An arginine stands out among the leucines of the binding site on the TfoX C-terminal domain-containing protein from unclassified Betaproteobacteria. Projecting from a helix, it offered an antibody Fv both a charged tip and a hydrocarbon stem.

Target sequence: MGCPACGLEHGLPEADIPLADVPNLGKVSAGWLQQVGLRTFADLQAMGSVRAWLLIEALGIKPSLNLLYAMEGALHGSHWLEVKRQRKTELLTQLEASREQGLI

Starting Fv: VH: QVQLQESGPGLVKPSQTLSLSCTVSGGSITGGLNFWSWIRQYPGKGLEWIGYILNEGATNYNPSLKSRITISQHTSENQFSLKLNSVTVADTAVYYCARKRVARRLTHAFDIWGQGTMVTVSS VL: QSVLTQPPSASGSPGQSVTISCTGTSSTIGDHDYVSWYQHHPGKAPKLIISEVSFRPSGVPDRFSGSKSGNTASLTVSGLQAEDEAEYYCSSLLPLGRRVFGGGTKLTVL

Computed backbone of the complex, before any changes:
């Protein structure tokens, strides 16, 4: 369910579109995602934003937190600024928990 | 505790394909943020990184070997493998499998290694 | 010839300290902290002893320490013991998620 009055996206991208065509993701970030095994939106749905971000970081790339918010926004039909405003602490907690456990 | 063990033939003839397996025990190959890696050590020389595979299937290979390498995941056997095509005497080495994972303070480090397997390429 | 340069050998008497260097470039050592050190006894699996320049994983004795200055990383083994006799390798990150190792240093305890 989208938010028509707030300008957020009303629906999710088609499952098999290339990641470079997903809103808020560009050619550079799509290239990084390809290096960790993702080509399409469906692949990002299966992996999730937190795991994808951590795998990119583990390649020695320093991805911005805005990329995390962009991926999460794409996955849930939200603008990345809303993800940053409303879910930043939650997402950072997920990143830290994953690093602490050495999992995901 | 996770442990790694290499297996495969110790002798391979020139021009053949070297095939090695790494068995993961004490943990799952599909869990975590793991880069399942191959590294080799030349006789009397240092270590050379060969490449890795992620549990999602993405691979990354040493450019000097890329055209000859295949690293594969075999989830049902909890193993990953290395194939190196068209071997020569220069491929004689001890081959190690190793785990690189995403963990606090261990990022980009190989925290678990197998004991290694000697592979000699000779006619 | 390795991208990371280590002395081929080092030695010290029991109780002494020895420092092993690992010299690279700004791209291999200077600009990031993804340097790790491995201890290798012949016939055994290599063991991670230092990650991220100076972090000592659980179970590694505190006589092992690491540091970096400019393009040179250093491993220091203090209070040398007989079991410290081994080969020591540094490793660092290359662009595009690749790895490089130093040529190794054979540490002899006299």
């Amino acid at each position: 369910m989208g938010c028509p009055a707030c300008g957020l996206e009303h629906g999710l991208p088609e499952a098999d579109i290339p990641l470079a065509d997903v809103p808020n993701l560009g050619k550079v970030s799509a290239g990084w995602l390809q290096q960790v095994g993702l080509r399409t939106f469906a692949d990002l749905q299966a992996m999730g934003s937190v795991r994808a971000w951590l795998l990119i970081e583990a390649l020695g790339i320093k991805p911005s937190l805005n990329l995390l918010y962009a991926m999460e926004g794409a996955l849930h039909g939200s603008h990345w600024l809303e993800v940053k405003r409303q879910r930043k602490t939650e997402l950072l907690t997920q990143l830290e928990a994953s690093r602490e456990q050495g999992l995901i | 505790q996770v442990q790694l063990q290499e297996s495969g033939p110790g002798l391979v003839k020139p021009s053949q394909t070297l095939s090695l397996s790494c068995t993961v025990s004490g943990g799952s190959i599909t869990g975590g943020l793991n880069f399942w890696s191959w590294i080799r050590q030349y006789p009397g020389k240092g270590l050379e990184w060969i490449g890795y595979i992620l549990n999602e299937g993405a691979t990354n290979y040493n450019p000097s070997l890329k055209s000859r390498i295949t690293i594969s995941q075999h989830t049902s056997e909890n193993q990953f493998s290395l194939k190196l095509n068209s071997v020569t005497v220069a491929d004689t080495a001890v081959y190690y499998c190793a785990r690189k994972r995403v963990a606090r303070r261990l990022t980009h480090a190989f925290d678990i290694w197998g004991q290694g397997t000697m592979v000699t390429v000779s006619s | 010839q390795s991208v990371l340069t280590q002395p081929p050998s080092a030695s010290g008497s029991p109780g002494q300290s020895v420092t092993i260097s690992c010299t690279g470039t700004s791209s291999t050592i200077g600009d990031h902290d993804y340097v790790s050190w491995y201890q290798h006894h012949p016939g055994k699996a290599p063991k991670l002893i230092i990650s991220e320049v100076s972090f000592r994983p659980s179970g590694v004795p505190d006589r092992f320490s690491g540091s970096k200055s400019g393009n040179t990383a250093s491993l220091t083994v203090s209070g040398l013991q007989a079991e410290d006799e081994a080969e020591y390798y540094c490793s660092s990150l290359l662009p595009l998620g690749r790895r490089v190792f130093g040529g190794g240093t054979k540490l002899t305890v006299l």

This arginine, target R51, initially formed a salt bridge with heavy-chain E56 and lay against heavy-chain L33, while CDR-H3 reached toward the target's C-terminus. Numbering is sequential along each chain, without an antibody scheme. All structures and binding effects described here were computed, and only experiments could confirm them.

## Variant 1: two alanines

Heavy-chain A58→G and A103→Q together greatly reduced predicted binding relative to the starting Fv, the first reference. The alanines had rested on target V36 and G102, respectively. Glycine removes a methyl group and glutamine adds polar bulk, but the variant could not be placed reliably, and neither change could be singled out.

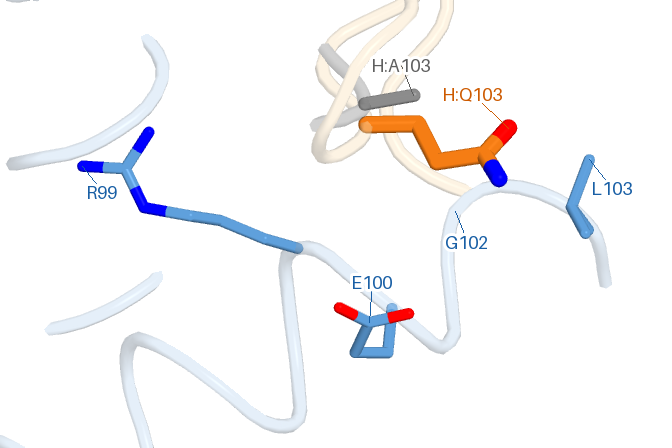
Heavy-chain A103→Q is shown near target E100, G102 and L103, with the old side chain gray, the new one orange and target residues blue. Dashes in these pictures mark polar contacts in a single prediction; the discussion ignores those that don't recur across predictions.

## Variant 2: a CDR-H3 arginine

With heavy-chain R101→L, the Fv was predicted to bind worse. The arginine had only grazed target G102, and the leucine's position was uncertain. The contacts explained little, although charge or loop shape may have mattered.

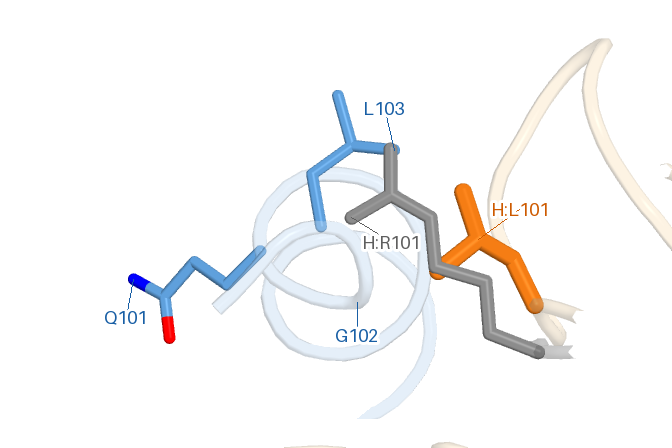
Heavy-chain R101→L appears beside target Q101, G102 and L103.

## Variant 3: three loops

Combining heavy-chain G32→V and A58→L with light-chain L93→Q made the modelled interaction much weaker. The glycine backbone had hydrogen-bonded to target R51, the alanine had touched target V36, and the leucine had covered target G60. Added bulk or polarity could have disturbed these close approaches, but no dependable arrangement emerged.

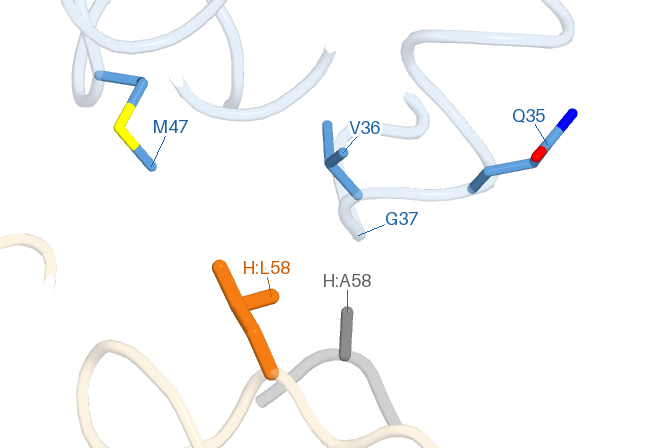
Heavy-chain A58→L is drawn with target Q35, V36 and G37.

## Variant 4: two charged residues

Heavy-chain E56→T with light-chain R99→M greatly improved predicted binding. The glutamate's contact with target M47 and salt bridge to R51 gave way to a threonine that hydrogen-bonded to the target V36 backbone and lay against G37. A short hydroxyl side chain plausibly suited this helix end. Light-chain position 99 made no lasting contact in either form, though an indirect contribution remained possible. Both changes entered the reference.

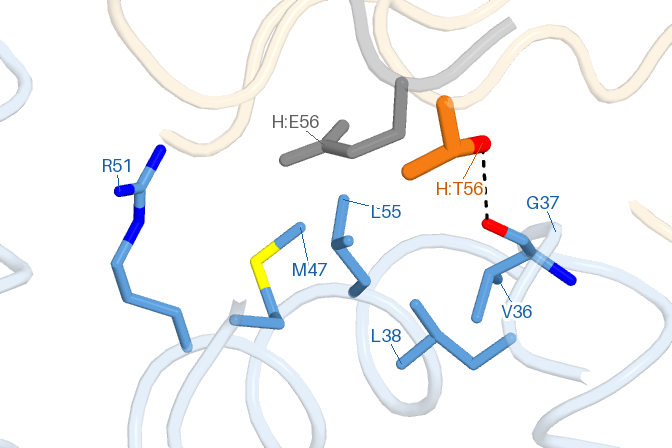
Heavy-chain E56→T is shown among target V36, G37, M47 and R51.

## Variant 5: tryptophan in CDR-H2

Heavy-chain L54→W and R101→I were predicted to destabilize the complex severely. In the reference, the leucine met target V36 and the arginine now leaned on target L103. An oversized ring or the missing arginine might have been responsible, but the new geometry was too uncertain to tell.

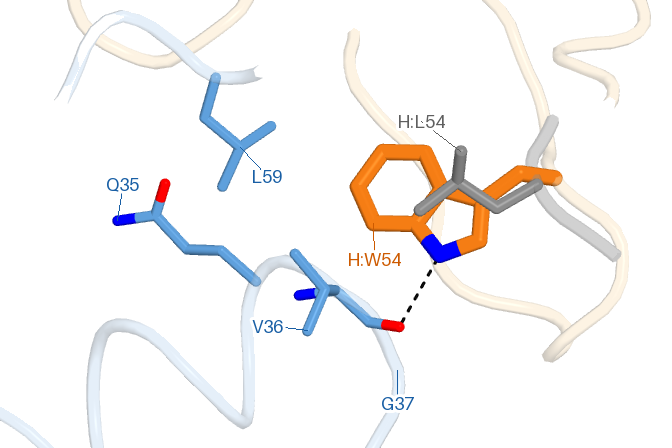
Heavy-chain L54→W appears with target Q35, V36 and L59.

## Variant 6: two glycines and a tyrosine

Predicted binding was sharply reduced by heavy-chain G32→L and Y52→E with light-chain G97→Q. The heavy-chain changes removed a backbone hydrogen bond to target R51 and a glancing contact with target L59. The light-chain glutamine touched target L59 but lacked glycine's backbone hydrogen bond to it. Glycine may have allowed loop conformations that larger residues could not.

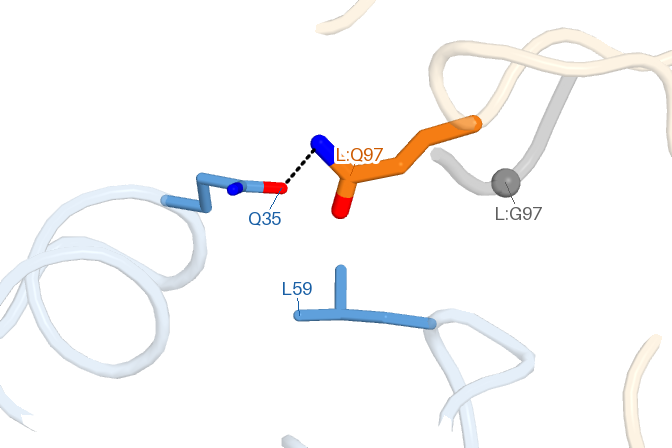
Light-chain G97→Q is drawn beside target Q35 and L59.

## Variant 7: heavy-chain positions 54 and 101

The variant carrying heavy-chain L54→I and R101→L was predicted to bind much worse. Isoleucine preserved the contact with target V36, whereas the new leucine lost the arginine's hold on target L103. Since R101→L had already been unfavorable alone, it was the likelier cause.

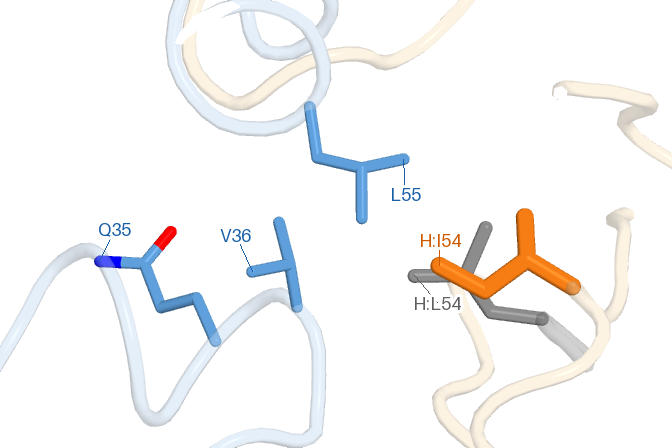
Heavy-chain L54→I is shown with target Q35, V36 and L55.

## Variant 8: heavy-chain position 58

Heavy-chain A58→I alone made the modelled interaction far weaker. Isoleucine reached target Q35 and G37 as well as V36, but heavy-chain T56 lost its contact with target G37, and heavy-chain G32 its hydrogen bond to target R51. The larger side chain apparently gained surface by displacing other parts of the Fv.

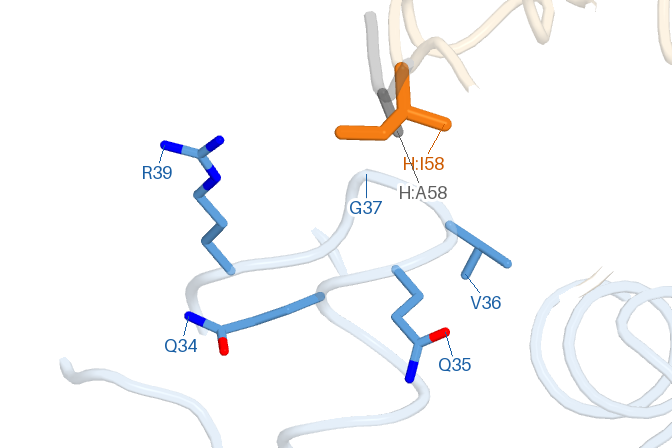
Heavy-chain A58→I appears alongside target Q35, V36 and G37.

## Variant 9: two threonines

Heavy-chain T56→E and T107→S greatly reduced predicted binding. Glutamate recovered target M47 and the R51 salt bridge while surrendering V36 and G37; heavy-chain position 107 had no persistent contact either way. Light-chain M99 was still present, which suggested that threonine's backbone bond was worth more here than the charge pair.

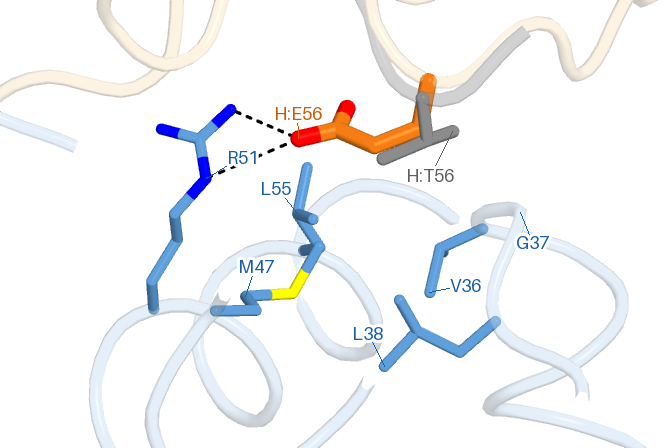
Heavy-chain T56→E is drawn among target V36, G37, M47 and R51.

## Variant 10: proline in CDR-H2

A large destabilization was predicted for heavy-chain T56→P. Proline touched target M47 instead of G37 and, having no hydrogen-bond donor, could not keep the bond to the target V36 backbone. This single change supported a role for threonine, although proline may also have distorted the loop.

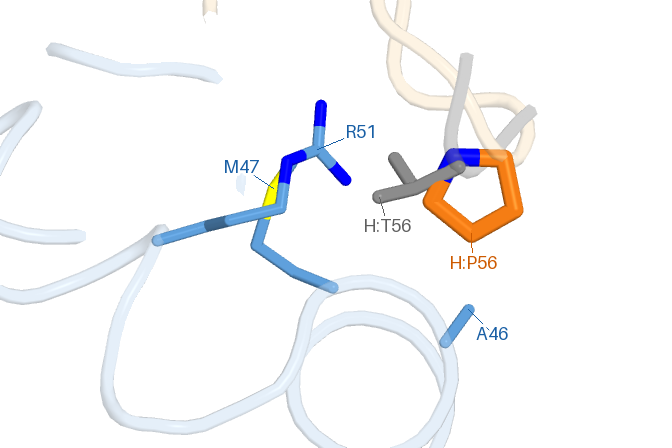
Heavy-chain T56→P is shown near target M47 and R51, with the old binder laid onto the new pose.

## Variant 11: a CDR-H2 asparagine

With heavy-chain N55→L, the Fv was predicted to bind better. Asparagine had scarcely reached target R51, whereas leucine settled against target M47. Pairing two nonpolar side chains apparently outweighed the loss of the hydrogen bond between heavy-chain G32 and target R51. This variant became the reference.

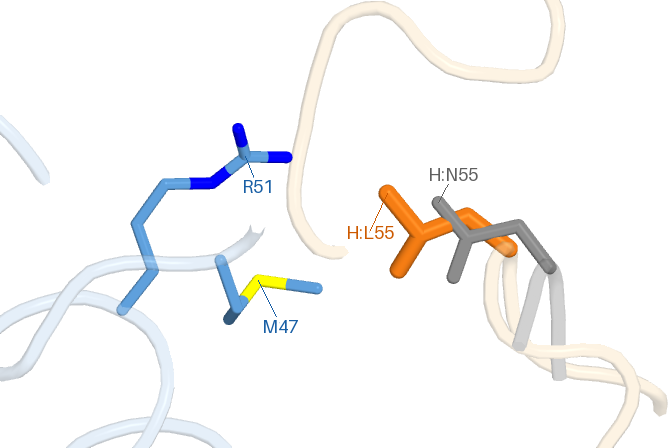
Heavy-chain N55→L appears beside target M47 and R51.

## Variant 12: lysine in CDR-L3

Light-chain L96→K left predicted binding essentially unchanged, and the reference was kept. Both side chains only brushed target L59, so the added charge could probably remain in solvent. Elsewhere, heavy-chain R104 gained contact with target E100 without evident benefit.

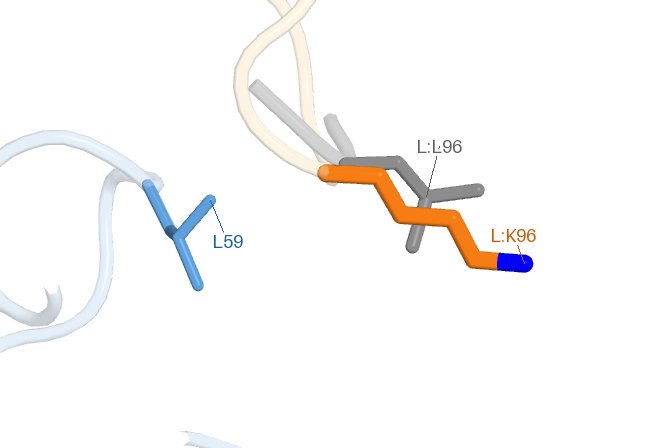
Light-chain L96→K is drawn next to target L59.

## Variant 13: heavy-chain position 55

The modelled interaction became weaker with heavy-chain L55→T. Threonine lost the leucine's contact with target M47 and found no replacement. Like asparagine before it, it seemed too polar or too short to engage the methionine.

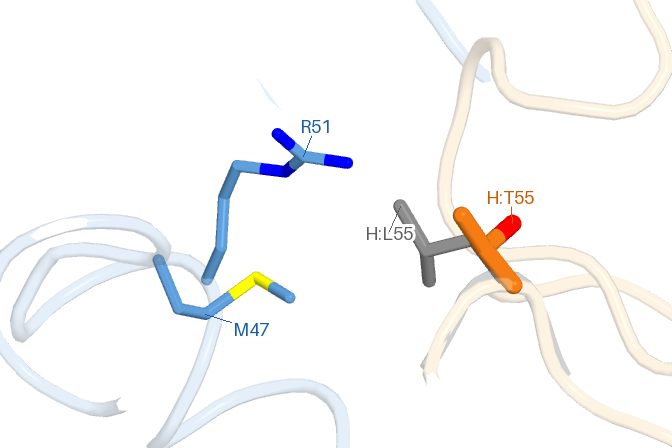
Heavy-chain L55→T is shown with target M47 and R51.

## Variant 14: a CDR-H1 leucine

Heavy-chain L33→V was predicted to destabilize the complex greatly. Leucine had spanned target R51, L54 and L55, while valine retained only target L55. Both residues are hydrophobic, so the difference probably lay in their reach across the helix face.

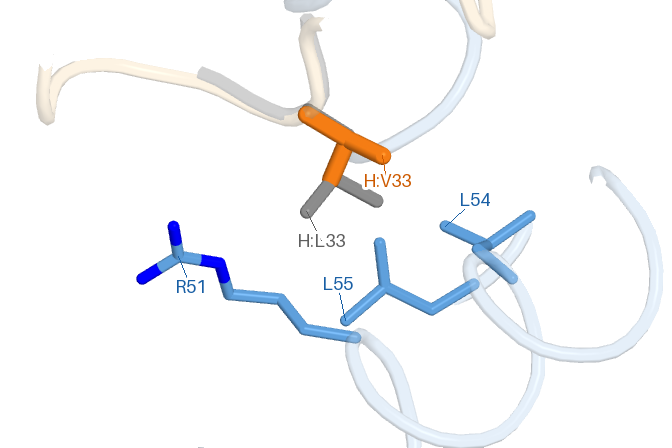
Heavy-chain L33→V appears with target R51, L54 and L55.

## Variant 15: changes in both chains

Heavy-chain L54→I and F110→L with light-chain H32→N made the modelled interaction much stronger. Isoleucine kept target V36 but released target L55, and the other two positions had no stable contact before or after. Elsewhere, heavy-chain F35 gained target L55 and L59, and heavy-chain K100 replaced H108 in bonding to the target A58 backbone. The benefit may therefore have come from loops resettling, though no single change could be credited. All three passed into the reference.

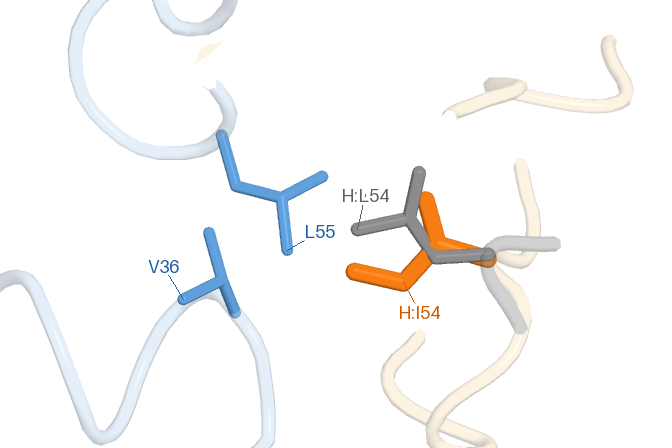
Heavy-chain L54→I is drawn beside target V36 and L55.

## Variant 16: the three heavy-chain loops

Together, heavy-chain L33→F, N60→M and A103→V were predicted to bind far worse. Phenylalanine kept target L55 but traded R51 and L54 for A58; valine kept target G102 but traded L103 for E100 and Q101. Heavy-chain position 60 stayed unengaged. Heavy-chain K100 and R101 also lost hydrogen bonds to the target backbone, although H108 regained one, suggesting that the added bulk had shifted the fit.

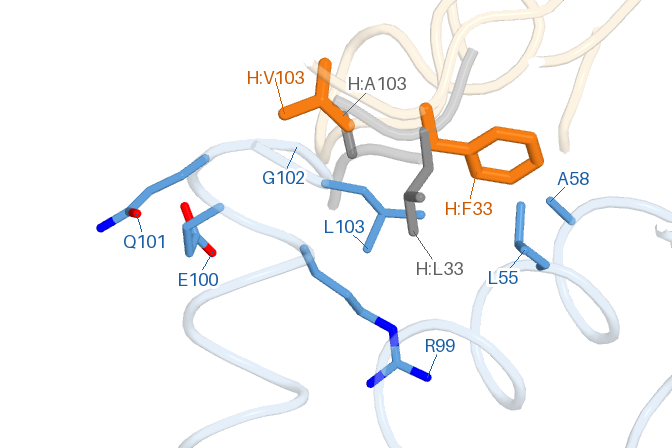
Heavy-chain L33→F and A103→V are shown with target L55, A58 and R99 through L103.

## Variant 17: alanine in CDR-L3

Predicted binding stayed about the same with light-chain L96→A, which was not retained. Leucine had touched target I61 and formed a backbone hydrogen bond with target L59. Alanine simply rested against that leucine, while a new contact between light-chain P95 and target G60 may have compensated.

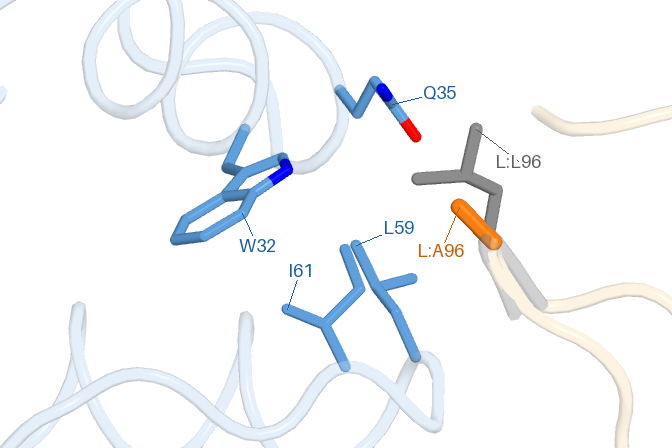
Light-chain L96→A appears near target L59 and I61.

## The resulting interface

Variant 15 was the best design overall and was predicted to bind far better than the starting Fv. It carried heavy-chain L54→I, N55→L, E56→T and F110→L, with light-chain H32→N and R99→M.

Final Fv: VH: QVQLQESGPGLVKPSQTLSLSCTVSGGSITGGLNFWSWIRQYPGKGLEWIGYIILTGATNYNPSLKSRITISQHTSENQFSLKLNSVTVADTAVYYCARKRVARRLTHALDIWGQGTMVTVSS VL: QSVLTQPPSASGSPGQSVTISCTGTSSTIGDNDYVSWYQHHPGKAPKLIISEVSFRPSGVPDRFSGSKSGNTASLTVSGLQAEDEAEYYCSSLLPLGRMVFGGGTKLTVL

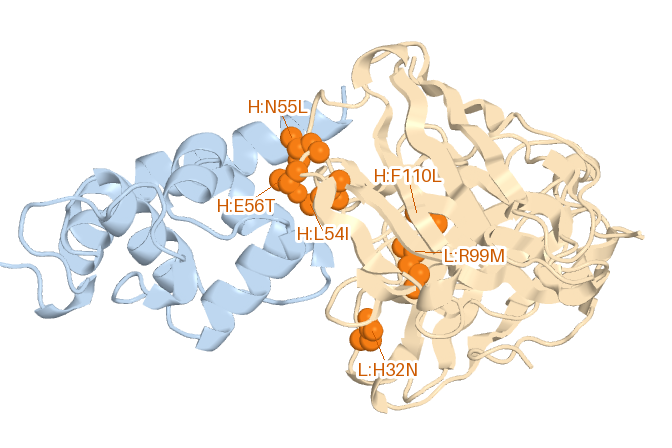
The final complex is shown with the target pale blue, the binder pale orange and side chains that differ from the start as orange spheres.

The predictions favored closely sized nonpolar side chains over the target's helices: heavy-chain L33 across target R51, L54 and L55, heavy-chain L55 on target M47, and heavy-chain I54 and the small A58 on target V36. The aromatic heavy-chain F35, never varied, covered target L55, A58 and L59.

Around this core, they favored hydrogen bonds to the target backbone, from heavy-chain T56 to target V36, heavy-chain R101 to target G102, and light-chain G97 to target L59. Salt bridges joined heavy-chain R104 to target E100 and light-chain D33 to target K62, but their value was untested. Light-chain position 96 tolerated both lysine and alanine.

In the heavy chain, the predictions argued against shortening L33, enlarging A58, replacing R101 with a nonpolar residue, or putting a small polar residue at position 55. At position 56 they preferred threonine to proline and, in combined changes, to glutamate, even though glutamate paired with the target's conspicuous arginine.